Researcher: A tryptophan sits on one of the target's strands, with the binder's own strand running beside it. The target is UPF0301 protein EAY65_03525, from an Alphaproteobacteria bacterium.

Target sequence: MTGEVFAHSLIYLFAHNPGGAMGVMLNKPLDMVHHATLFQQLGIEFMRDDSDLAVHHGGPVEENRGFVLHSNDYATEDTLVQPSGISVTASMTILRDIARGKGPAQALLGIGYAGWAAGQLEAEIESNYWLTAPASSVIAFYPDDDAKHAMAAKSLGIDMCRYSIHVGHA

Starting minibinder: SPLPASADRVVFPLPFDPDSPEYPDQLIKFMRALLESGAASEDELRRFRARNIDALREALGSDEAVERFFADVRREVREQ

How do they meet?

Modeller: That tryptophan is W130. Binder residues D8 to P13 pair with target strands around I11 and L131, and loops and helices add contacts alongside. All structures and outcomes here are model predictions, so experiments might show something different.

Researcher: The first step is F12N with N52Q. Binder F12, on the strand, nestles among target L10, L131, H149, A152, A153 and L156, while helical N52 hydrogen-bonds to target N128.

Modeller: The pair is computed to be unfavorable, and no reliable pose emerges. A small amide probably cannot fill that largely hydrophobic pocket, though N52Q may also contribute.

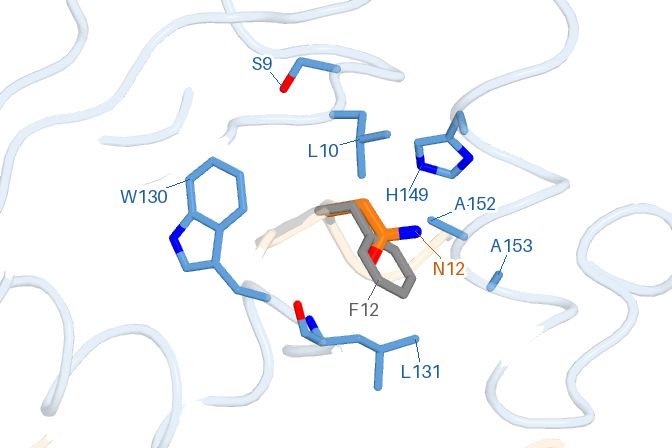
F12N near target L10, L131 and H149, with the old side chain gray, the new one orange and target residues blue. Throughout, dashed lines are the polar contacts of just the one model drawn; the text counts only contacts that most of the models share.

Researcher: What about L3F, in the binder's opening loop? L3 has no lasting target contact.

Modeller: It is computed to be neutral, so the starting design remains the current lead. F3 finds no steady partner either, and binder K29 loses its backbone hydrogen bond to target Y163.

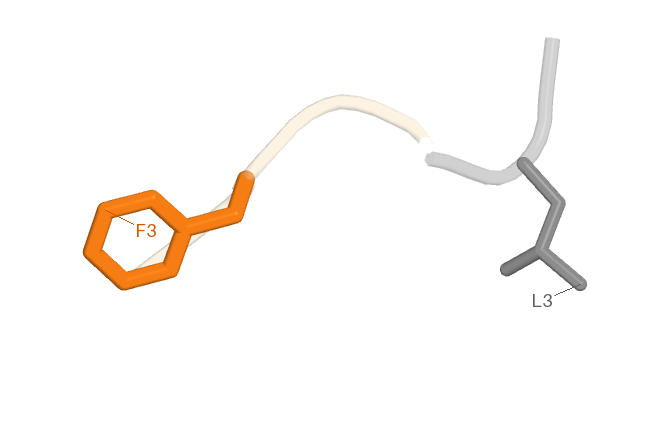
L3F, with the old binder overlaid on the new pose and no target residue close enough to draw.

Researcher: And L3Y with V11I? Strand residue V11 pairs with target I11 and also touches L13, W116, W130 and T132.

Modeller: Again the computed result is essentially unchanged, and neither edit is kept. Y3 stays unengaged, and the isoleucine retains valine's partners. Binder L14 gains a backbone bond to target Y129, while those to T132, H149 and Y163 disappear.

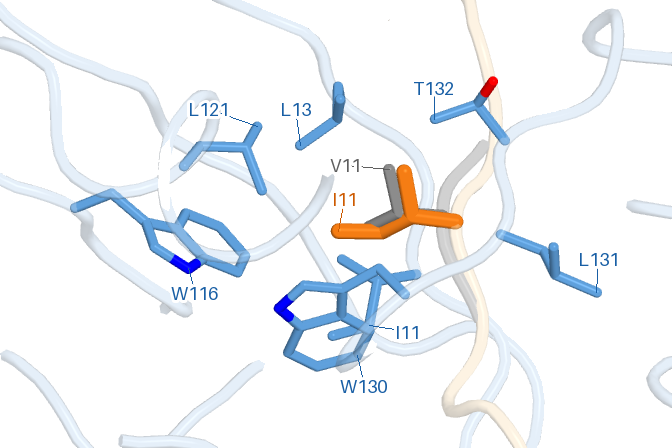
V11I among target I11, L13, W116 and W130.

Researcher: Next comes L3F with P4I. Neither loop residue holds the target steadily.

Modeller: This step is computed to be favorable and becomes the current lead. F3 settles against target I125 and L131, and the backbones of binder S1, P2 and I4 hydrogen-bond to T132, although V10 loses that bond. Since L3F alone is neutral, replacing the rigid proline probably lets the loop lie against the target.

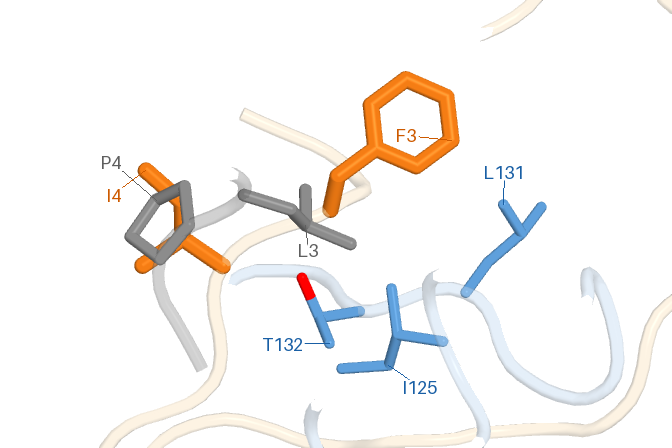
L3F and P4I by target I125, L131 and T132, with the old binder overlaid on the new pose.

Researcher: R9K and P13E both alter the strand. R9 pairs with target L13, hydrogen-bonds to T132 and touches A133 and P134. P13 rests on target S9 and W130, its backbone bonding to H149.

Modeller: Together they are computed to be strongly unfavorable, with no dependable pose. Lysine may miss arginine's hydrogen bond, or glutamate may suit the tryptophan poorly.

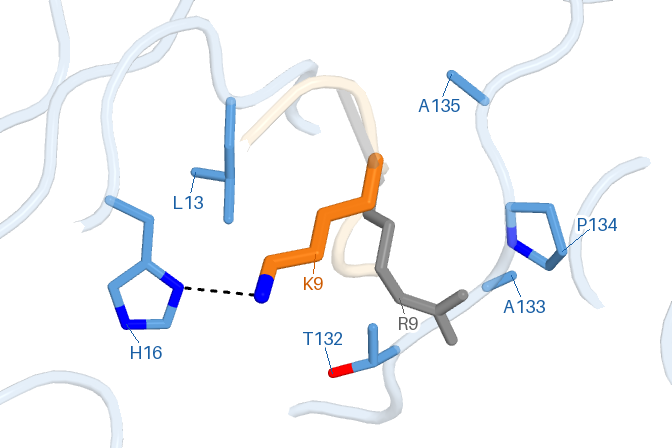
R9K near target T132, A133 and P134.

Researcher: How about D8Y with L34R? Strand residue D8 pairs with target L13, hydrogen-bonds to Y12 and S84, and touches Q82. Helical L34 grazes target I158.

Modeller: That is computed to be highly unfavorable, and the binder's placement becomes uncertain. A bulky ring could disrupt the polar network, but the arginine could also disturb the helix.

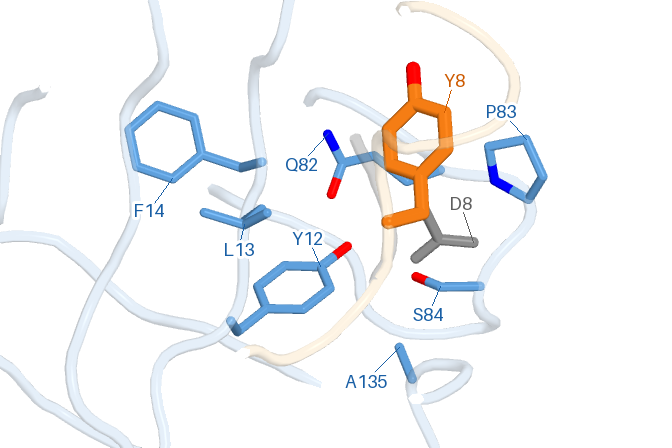
D8Y beside target Y12, Q82 and S84.

Researcher: Then A5M with D8Q? Loop residue A5 touches target L121, and D8 has the same polar partners.

Modeller: The pair is computed to be very unfavorable, again without a trustworthy pose. Glutamine is longer than aspartate and uncharged, and methionine may crowd the loop; either could matter.

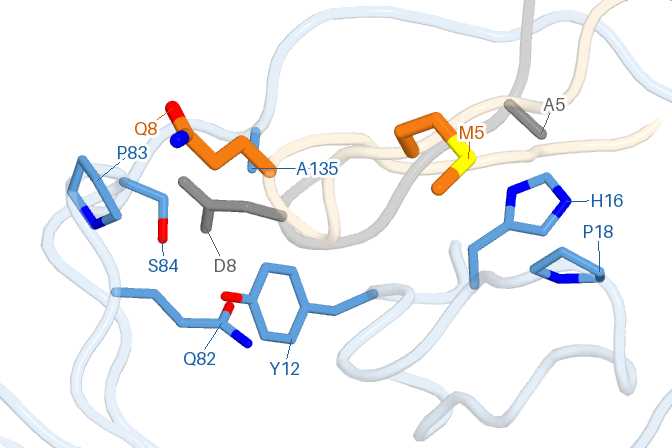
D8Q and A5M with target Y12, H16, Q82 and S84.

Researcher: A7T with D8N changes loop residue A7, which touches target A15, and its neighbor, which bonds to Y12 and S84.

Modeller: These too are computed to be strongly unfavorable and yield no convincing pose. Asparagine is about aspartate's size, so charge or hydrogen-bond acceptance may matter. Still, each D8 replacement comes with another edit.

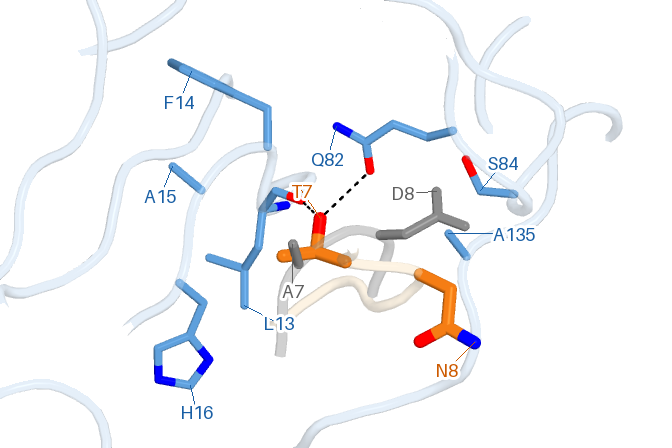
D8N and A7T near target A15, Q82 and S84.

Researcher: And A7K alone, at that contact with target A15?

Modeller: It is computed to be favorable and joins the current lead. K7 still touches A15, and binder A5 reaches target H16, while contacts with L156 and I158 recede. The contacts don't clearly explain the gain.

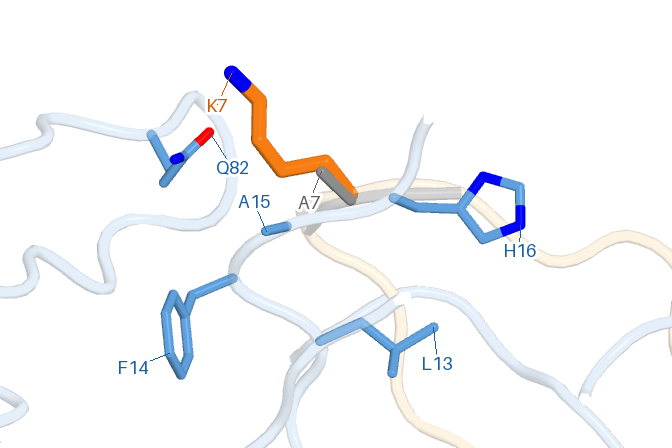
A7K beside target F14, A15 and H16.

Researcher: What of A40Q, in a loop, with A50R, in the second helix? Neither alanine has a steady target partner.

Modeller: The step is computed to be markedly unfavorable. Q40 only brushes target L156, and R50 finds nothing. Despite new contacts elsewhere, binder S1 and P2 release target T132, which may account for the drop.

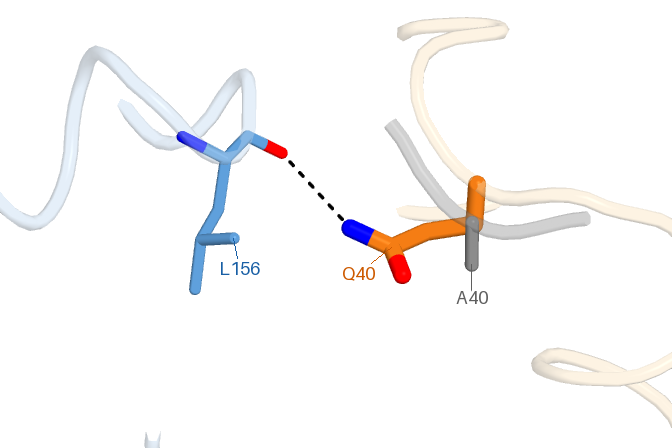
A40Q near target L156, with the old binder overlaid on the new pose.

Researcher: Now S1N with Q26L. The S1 backbone bonds to target T132, and Q26, in the first helix, skims Y163.

Modeller: They are computed to be very unfavorable, leaving no reliable pose to show which edit matters or why.

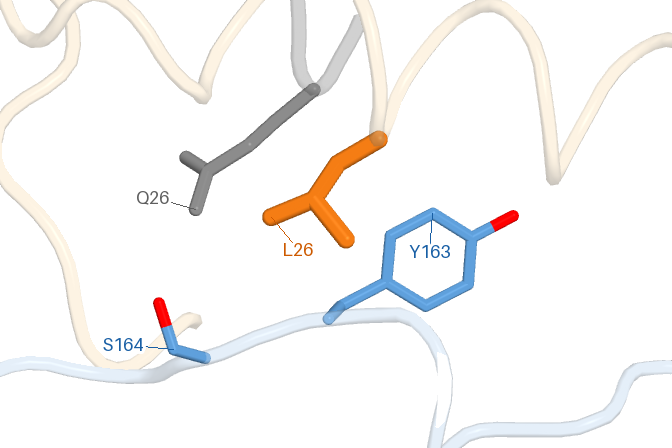
Q26L near target Y163 and S164, with the variant overlaid on the earlier pose.

Researcher: What about V11I with A40Q? V11 now touches target L121 as well as its earlier partners, and A40 has no steady contact.

Modeller: This combination is computed to be strongly unfavorable. The isoleucine loses L121, Q40 grazes L156, and binder S1 and P2 again let go of T132. Either edit might unsettle the opening loop.

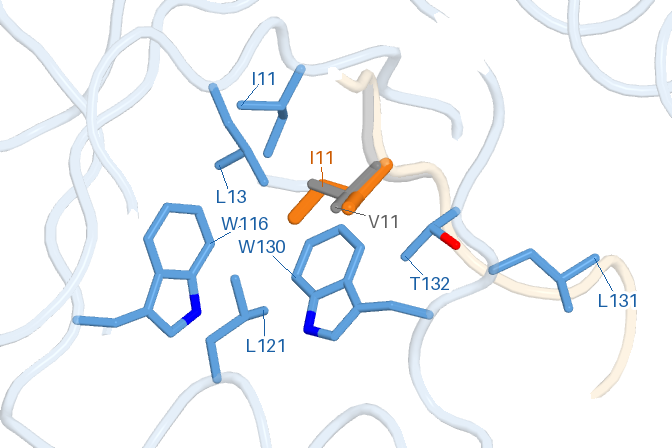
V11I with target W116, L121, W130 and T132.

Researcher: S37I changes a first-helix serine lying against target G157.

Modeller: On its own it is computed to be highly unfavorable. I37 touches L156 instead, and the binder loses contacts with target I125, L121 and Y163. A branched side chain may be too bulky here, shifting the binder.

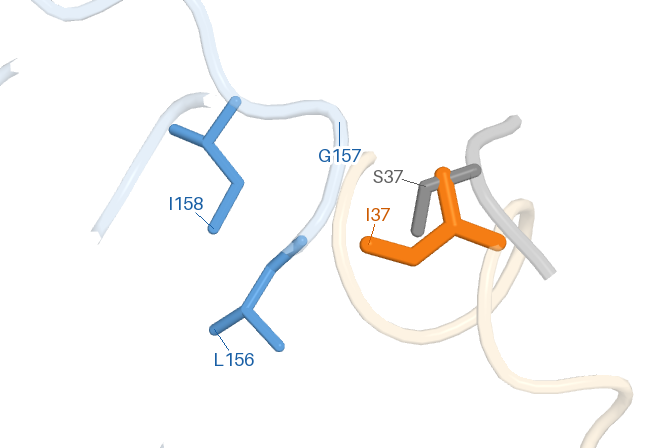
S37I by target L156, G157 and I158.

Researcher: F30L and L35I are in the same helix. F30 leans on target L131, and L35 has no regular target contact.

Modeller: They are computed to be strongly favorable, and both enter the current lead. L30 only skims L131 and Y163, but binder F3 regains L131 and bonds to T132 through its backbone, while F12 regains L156. A smaller residue 30 may leave room for F3, though L35I could contribute through the binder's own packing.

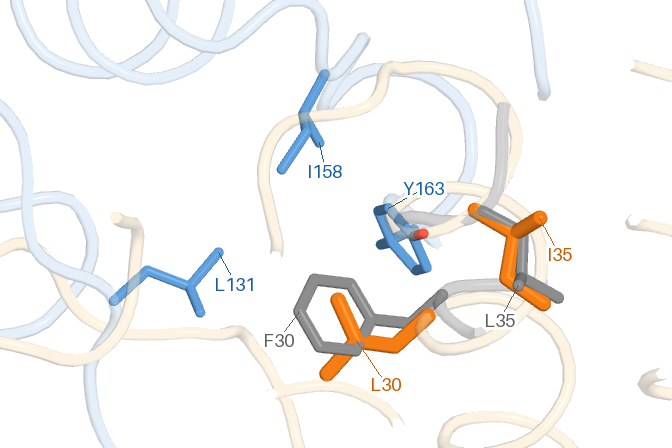
F30L and L35I with target L131, I158 and Y163.

Researcher: What does V11I do alone? The valine still sits among target I11, L13, W116, L121, W130 and T132.

Modeller: It is computed to be very unfavorable. The L121 contact goes, as do the bonds from binder S1 and P2 to T132, although D8 gains target A135. The extra carbon may interfere with the docked opening loop, which would fit the neutral result with L3Y, before that loop engaged.

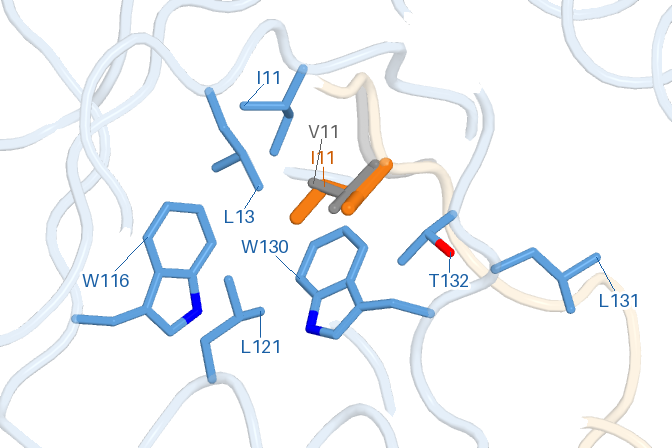
V11I amid target L13, W116, L121 and T132.

Researcher: And V11I, at that same cluster, with L34F, where the helical leucine grazes target I158?

Modeller: Those edits are also computed to be strongly unfavorable. F34 merely brushes L156, and the same L121 and T132 contacts vanish, so the ring evidently fails to offset V11I.

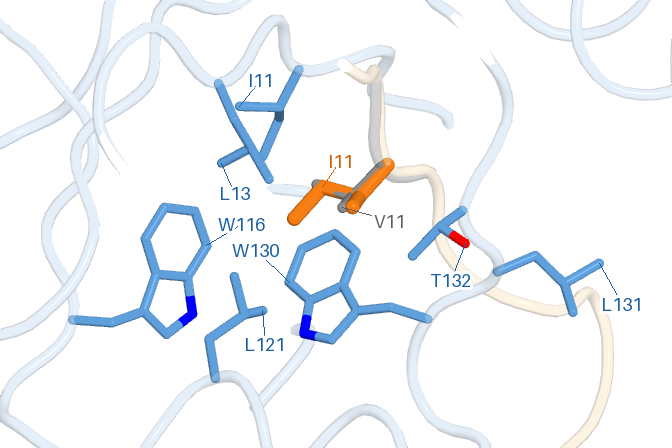
V11I surrounded by target I11, L121, W130 and T132.

Researcher: Which design comes out best?

Modeller: The one carrying L3F, P4I, A7K, F30L and L35I. It is computed to be far more favorable than the start, with a confidently predicted interface.

Final sequence: SPFIASKDRVVFPLPFDPDSPEYPDQLIKLMRALIESGAASEDELRRFRARNIDALREALGSDEAVERFFADVRREVREQ

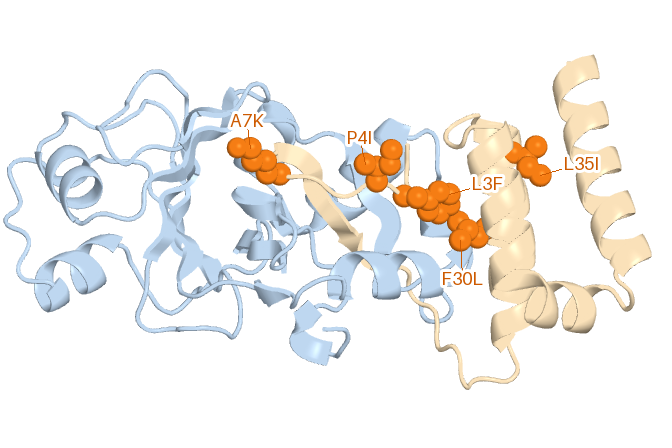
The final complex, with the target pale blue, the binder pale orange and side chains that differ from the start as orange spheres.

Researcher: So what does this target want from a binder?

Modeller: The predictions favor a paired strand with valine at binder position 11, against target W116, L121 and W130. They also support keeping D8 by target Y12 and S84, R9 by T132, aromatic F12 in the pocket by L10 and A152, and P13 on W130, although these are only changed alongside other edits.

Around the strand, they favor an opening loop whose backbone bonds to target T132, with F3 against I125 and L131, isoleucine rather than proline at 4, and lysine at 7. The first helix does best with L30 and I35 together and a small serine facing target G157. Avoid isoleucine at 37, or at 11 once the loop is docked, and be wary of edits that gain peripheral contacts while releasing T132.